Client: The target is a YbaB/EbfC DNA-binding family protein from Pseudonocardia thermophila: MRRPVAGSAPDAPWTVDELAAAVRERLPEATGVVADRTGTGLVVELAEAEGREARWRLTFPGMLAGLGGEPLTAAALIVRANVQEWCEVRDRYPDGLPGMTVRWFG

My starting design is a minibinder: MTLREKLLPILAKQIAAAKRYKEEHGPGEESDALLYPFEFLYRFALKQSEEDIAIVAKDMSGALKEMAKKIPGASDEIIELLDEIEREADAAS

Computed backbone of the complex, before any changes:
Amino acid sequence: MRRPVAGSAPDAPWTVDELAAAVRERLPEATGVVADRTGTGLVVELAEAEGREARWRLTFPGMLAGLGGEPLTAAALIVRANVQEWCEVRDRYPDGLPGMTVRWFG
Amino acid sequence: MTLREKLLPILAKQIAAAKRYKEEHGPGEESDALLYPFEFLYRFALKQSEEDIAIVAKDMSGALKEMAKKIPGASDEIIELLDEIEREADAAS
């Protein structure tokens, strides 16, 4: 059974702040990790490298809700993998990949 | 055999089956839910360390088995592999 989509509240064994810390530990260029306005998506602010100012805001609609059934380490690894996948191709797809959007700032 | 080497061909078969299911039953949330998690794990297994693959595959395994059971054909191979991954993860803990 996949997780319920509508009419259910996923129950995560961690808070968004715990996820943020776990992601930053494994992806230091992630300068911010927060829930989006709906509470179901995830927003990652990303720098070009550790210690640099953020250059991009990546938005993953629904990702936070979808991660709610995962233990913290798996959730962090999944977030890192999604960010890195875009990073490898960002010159060709500066606005994002399916399932995410990217806003350049800075 | 590494976990990547075991997973990639079996995931490829499951992905092909899920794509055929989607073509036969039409696009939508249900069809996408039966496809995209396997595609994600395939891409994850291509690039991530063996340790990280084991963690993520084990933690996704329950949901993936449920999804695989909804698509006839290749589901037995992926279910058997996910069961093996769970057993190996439990033995290592």

Where do they meet?

Consultant: Mainly along a helical stretch of the target, where nonpolar Ala74, Leu77, Ile78 and Ala81 are flanked by charged Glu70, Arg80, Glu85 and Glu88. The binder faces it with helices 2 and 3 and the loop between them. Every structure and outcome here is a computed prediction, with no laboratory measurement behind it.

Client: With the starting design as parent, does Phe40Tyr/Val56Ile tighten or loosen the modelled complex?

Consultant: It loosens it. In helix 2, Phe40 rests against the target's Ile78, whereas Tyr40 only grazes Ile78, Ala81 and Asn82. In helix 3, Ile56 keeps Val56's contacts with target Ala74 and Leu77 but loses Ile78. The binder's Gln48 gains a hydrogen bond to Gln84, while its Asp59 leaves Pro71. Poorer coverage of Ile78 may be the cost, and either mutation could be responsible.

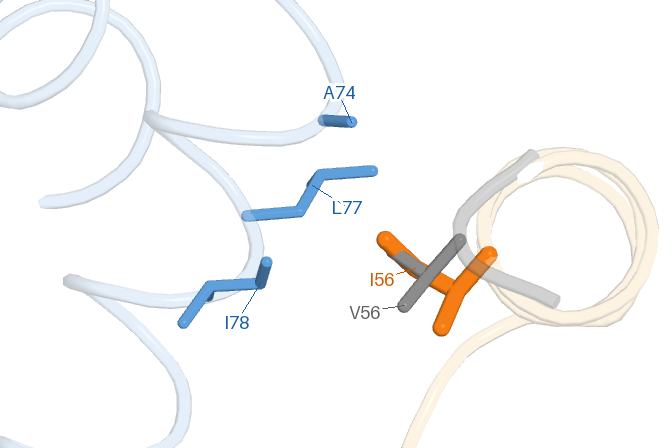
Val56Ile beside Ala74, Leu77 and Ile78, with the old side chain gray, the new one orange and target residues blue. Each close-up shows one of several predicted models, with close polar atoms joined by dashes; the text goes by what most predictions agree on, which may be fewer bonds.

Client: Does the Lys47Ser/Ile55Pro variant retain less predicted affinity than the parent?

Consultant: Yes, far less, and it has no reliable pose. Lys47 in helix 2 forms a salt bridge with the target's Glu88, which short, neutral serine cannot replace. Ile55 lies against target Thr73, Ala74 and Leu77, and a proline there probably distorts helix 3.

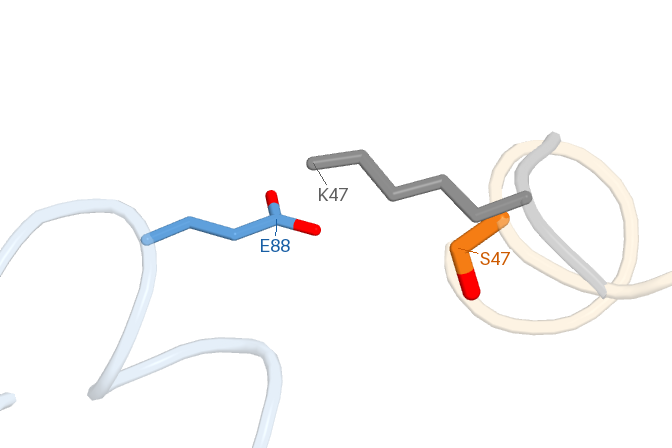
Lys47Ser near target Glu88, laid onto the parent's pose.

Client: Following Glu29Gln/Asp52Tyr, how does predicted binding compare?

Consultant: It is much worse, with no dependable placement. Glu29 in helix 2 has no lasting target contact, but Asp52 in helix 3 touches the target's Leu77 and pairs with its Arg80. Exchanging that negative charge for a bulky ring is the likelier cause.

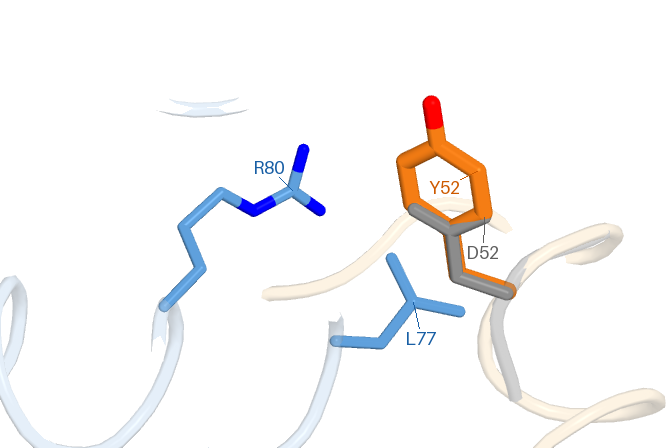
Asp52Tyr near target Leu77 and Arg80, superimposed on the parent's pose.

Client: Does Phe40Thr/Asp52Asn tighten or loosen the modelled complex?

Consultant: It loosens it greatly, leaving the pose uncertain. Asparagine keeps aspartate's size but lacks the charge that attracts target Arg80. Threonine offers target Ile78 much less nonpolar surface than phenylalanine does. Either loss could matter.

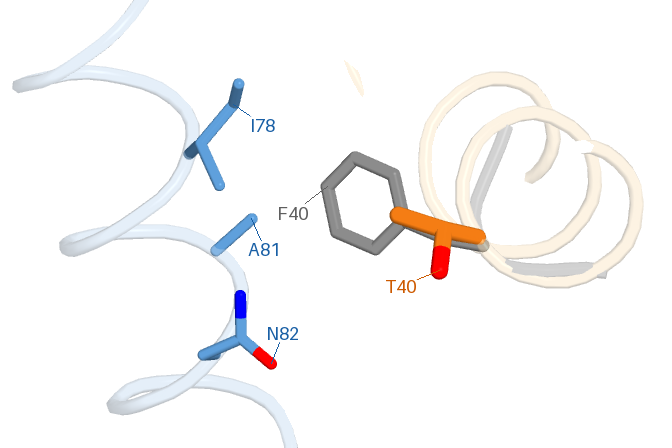
Phe40Thr near target Ile78, Ala81 and Asn82, laid onto the parent's pose.

Client: Does Phe44Trp/Glu66Phe retain less predicted affinity?

Consultant: Yes, far less, and no convincing pose emerges. Phe44 in helix 2 sits on the target's Leu77 and Ala81, where tryptophan may be too large. Glu66 in helix 3 has no regular target contact, though putting phenylalanine there could also contribute.

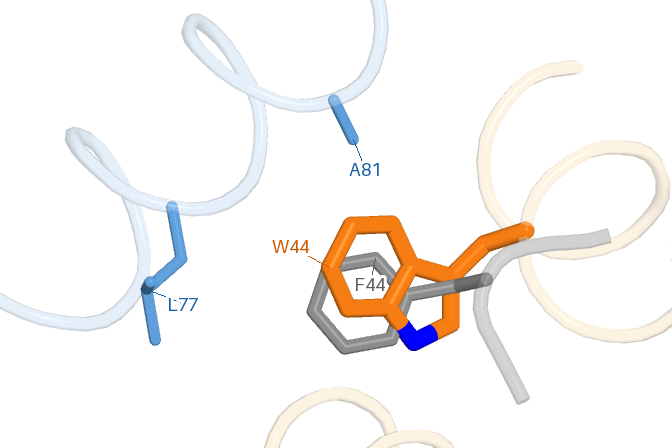
Phe44Trp beside target Leu77 and Ala81.

Client: How does Ser31Ala/Met60Ala compare with the parent?

Consultant: It is predicted to bind better and becomes the new parent. Met60 in helix 3 only brushes the target's Glu70, Ala60 makes no steady contact, and position 31 in helix 2 makes none before or after. The pose shifts, but these contacts don't explain the gain. Alanine's preference for helices might help.

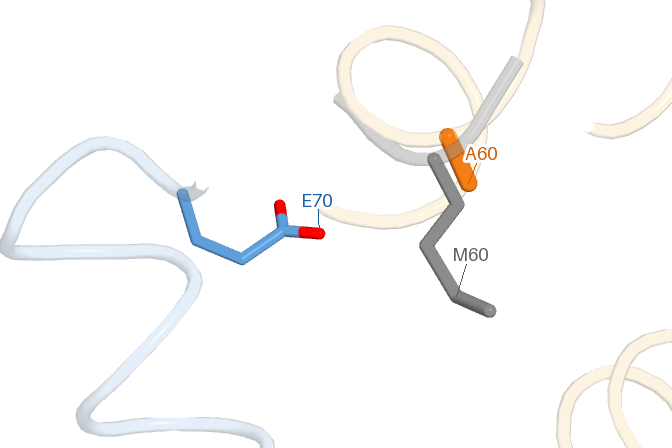
Met60Ala near target Glu70.

Client: On that new parent, does Phe44Trp/Asp59Asn tighten or loosen the modelled complex?

Consultant: It loosens it sharply, with no trustworthy pose. Asp59 in helix 3 touches the target's Pro71 and Ala74 and lies near the like charge of Glu70. Asparagine should ease that repulsion, so suspicion falls again on tryptophan crowding target Leu77 and Ala81, although neither mutation is tested alone.

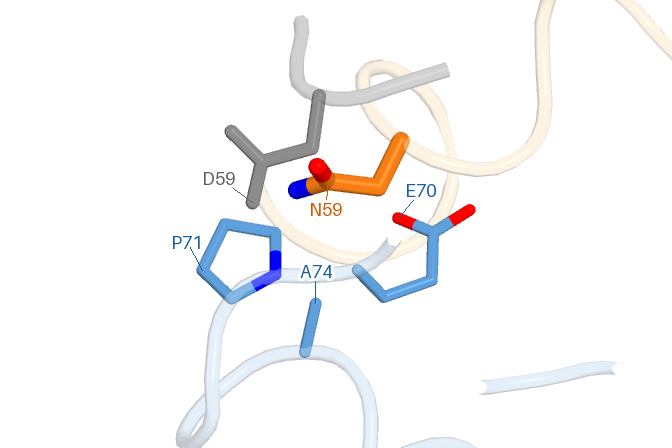
Asp59Asn near target Glu70, Pro71 and Ala74.

Client: Does Lys47Asn/Gln48Tyr retain less predicted affinity?

Consultant: Yes, much less, and its placement is unresolved. Asparagine cannot reproduce Lys47's salt bridge to target Glu88. In the binder's loop, Gln48 hydrogen-bonds to target Arg80, and a rigid tyrosine ring may be unable to take over.

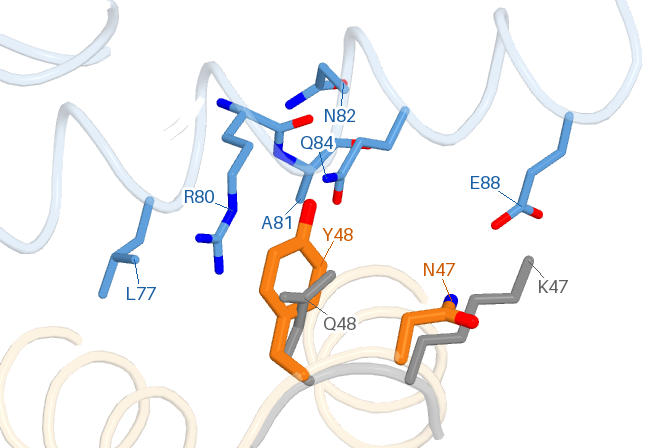
Gln48Tyr and Lys47Asn near target Arg80, Gln84 and Glu88, overlaid on the parent's pose.

Client: Following Phe44Ile/Asp59Glu, how does predicted binding compare?

Consultant: It is far worse, again without a reliable pose. Isoleucine is nonpolar but branched, and may cover target Leu77 and Ala81 less well than a flat ring. Glutamate keeps the negative charge near target Glu70 on a longer side chain. With tryptophan also faring badly, position 44 seems sensitive to shape.

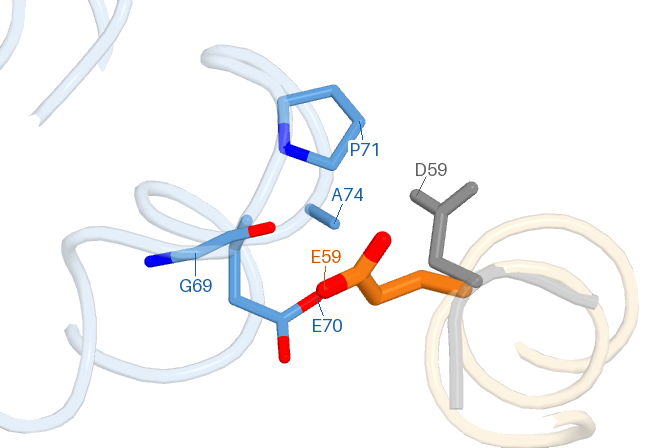
Asp59Glu near target Glu70, Pro71 and Ala74, laid onto the parent's pose.

Client: Does Arg43Tyr/Val56Ile tighten or loosen the modelled complex?

Consultant: It tightens it, and both mutations join the parent. In helix 2, Arg43's salt bridge to target Glu85 disappears, and Tyr43 has no steady partner. Val56, which touches only target Leu77 in the outgoing parent, becomes an isoleucine that reaches Ala74 too. The pose shifts, and the binder's Asp59 leaves Pro71. Fuller nonpolar packing may help, but Val56Ile also appears in the weaker Phe40Tyr variant, so its value may depend on context.

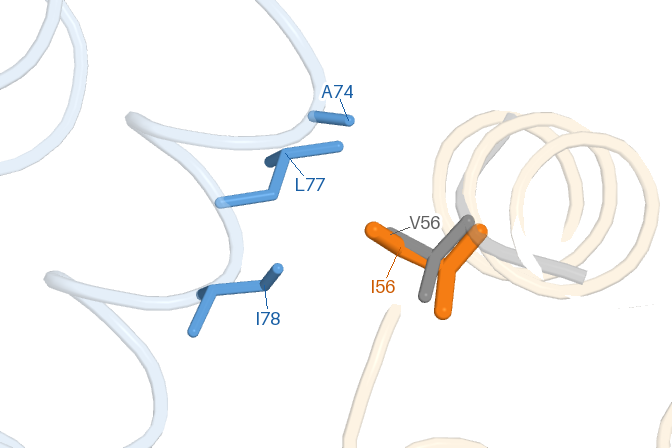
Val56Ile beside target Ala74, Leu77 and Ile78.

Client: Does Ala18Gly/Asp59Tyr retain less predicted affinity than this updated parent?

Consultant: Yes, far less. Tyr59 removes the like charge near target Glu70, keeps Ala74 and adds Pro71, in a shifted pose. Those contacts look favorable and don't explain the drop. Position 18 stays away from the target, though glycine may weaken helix 1.

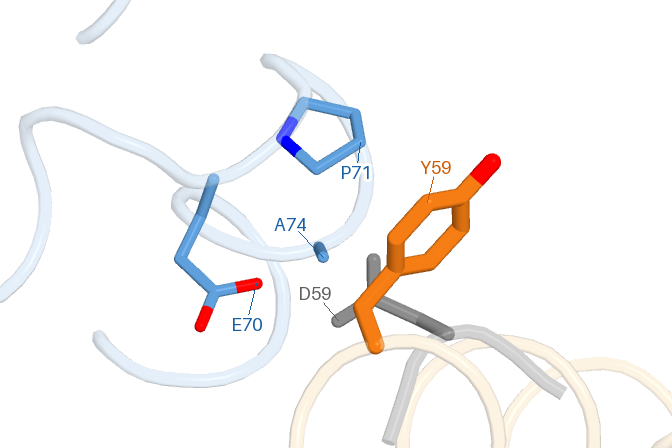
Asp59Tyr near target Glu70, Pro71 and Ala74.

Client: How does Ile56Val/Asp59Tyr compare?

Consultant: Its predicted binding is much worse. Val56 keeps target Leu77 and trades Ala74 for Ile78. Tyr59 again lies on Pro71 and Ala74, and the binder's Ile55 picks up Ala74. The smaller residue at 56 might contribute, but tyrosine is now a recurring suspect.

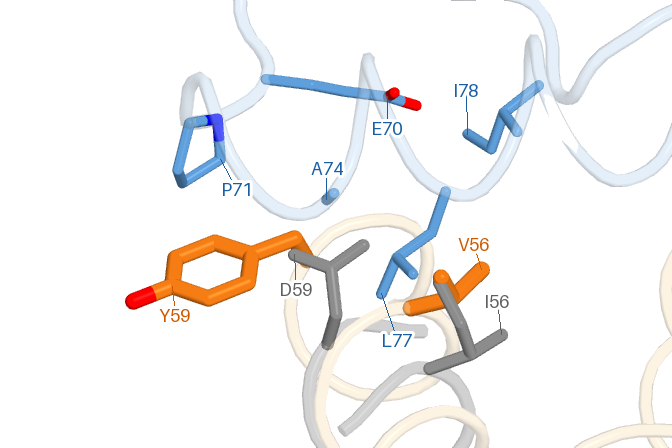
Asp59Tyr and Ile56Val near target Glu70, Pro71, Ala74, Leu77 and Ile78.

Client: Does Glu66Arg/Glu86Phe tighten or loosen the modelled complex?

Consultant: It loosens it greatly. Neither binder position, in helix 3 and helix 4 respectively, has a steady target contact before or after, so the contacts offer no explanation. Replacing both negative charges might disturb the binder's own fold or charge balance.

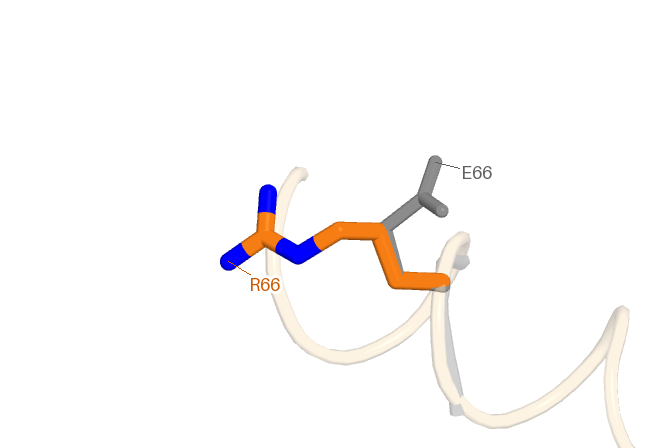
Glu66Arg, with no target residue close enough to be drawn.

Client: Does Glu39Gln/Asp59Tyr retain less predicted affinity?

Consultant: Yes, far less. Position 39 in helix 2 has no lasting target contact either way. Tyr59 now rests on target Glu70 and Pro71 and gives up Ala74. The binder's Tyr43 gains contact with Glu85 and a hydrogen bond to Glu88, so added contacts clearly need not improve a prediction.

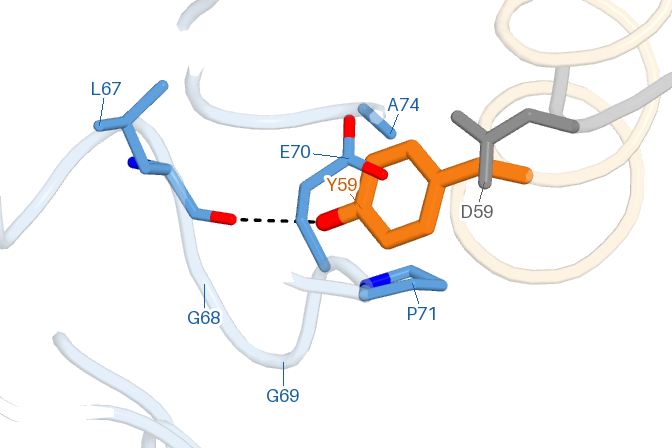
Asp59Tyr near target Gly69, Glu70, Pro71 and Ala74.

Client: Following Ala16Glu/Asp59Tyr, how does predicted binding compare?

Consultant: It is far worse. Position 16 in helix 1 stays clear of the target, while Tyr59 meets target Pro71 and Ala74 and the pose shifts. Tyrosine fares badly with each different partner mutation, which suggests the ring is itself a liability, perhaps too bulky for this edge of the site.

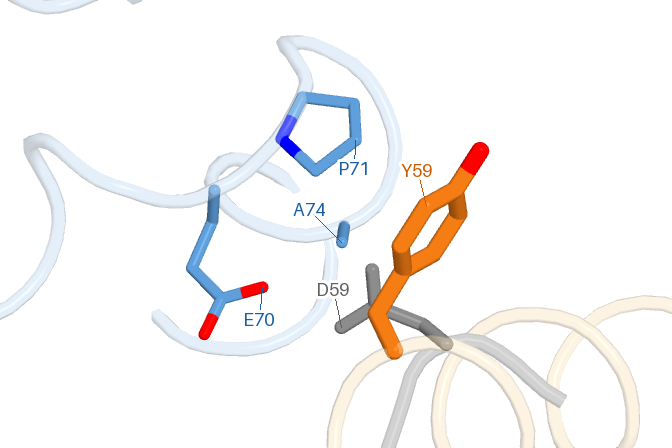
Asp59Tyr beside target Glu70, Pro71 and Ala74.

Client: Does Gln48Leu/Ile56Lys tighten or loosen the modelled complex?

Consultant: It loosens it severely, with no credible pose. Leucine cannot make the hydrogen bonds that this parent's Gln48 forms with target Arg80 and Gln84. Lysine brings a charge to where Ile56 covers nonpolar Ala74 and Leu77. Both are plausible causes.

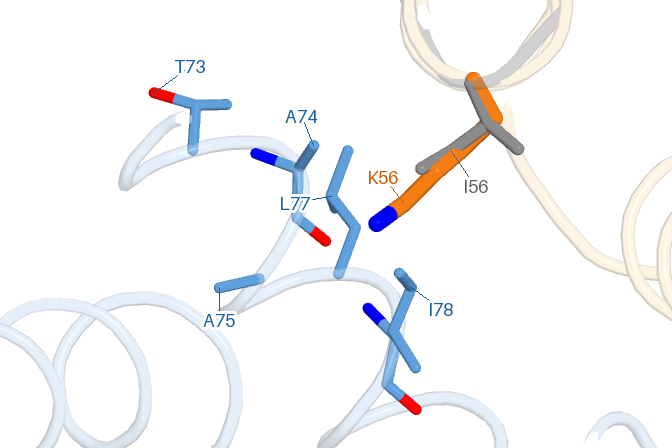
Ile56Lys near target Ala74, Leu77 and Ile78, superimposed on the parent's pose.

Client: Which design comes out best overall?

Consultant: The one carrying Ser31Ala/Arg43Tyr/Val56Ile/Met60Ala. It is predicted to bind better than the start, and its interface is modelled with confidence. Its sequence is: MTLREKLLPILAKQIAAAKRYKEEHGPGEEADALLYPFEFLYYFALKQSEEDIAIIAKDASGALKEMAKKIPGASDEIIELLDEIEREADAAS

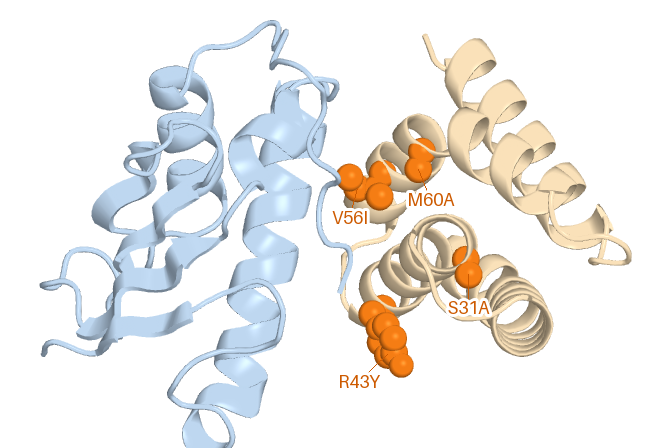
The final complex, with the target pale blue, the binder pale orange and side chains that differ from the start as orange spheres.

Client: So what does this target want from a binder?

Consultant: The predictions favor a nonpolar center with polar partners around it. Phe40 covers the target's Ile78 and Ala81 and reaches its Met1 and Arg2, while Phe44 covers Leu77 and Ala81. Branched nonpolar side chains suit helix 3, with Ile55 on target Thr73 and Leu77, and Ile56 on Ala74 and Leu77.

Around that center, they favor a positive residue at 47 for target Glu88, a negative one at 52 for Arg80, and glutamine at 48 to hydrogen-bond with Arg80 and Gln84. The salt bridge to target Glu85 appears dispensable, and alanine serves at binder positions 31 and 60. Asp59 stays despite the nearby like charge, since no variant replacing it does better.

They argue against replacing either phenylalanine, removing those polar partners, or introducing proline at 55, a charge at 56 or tyrosine at 59. Even changes away from the interface, as at binder positions 66 and 86, can be costly. Because the mutations come in pairs, each single-position preference remains an inference.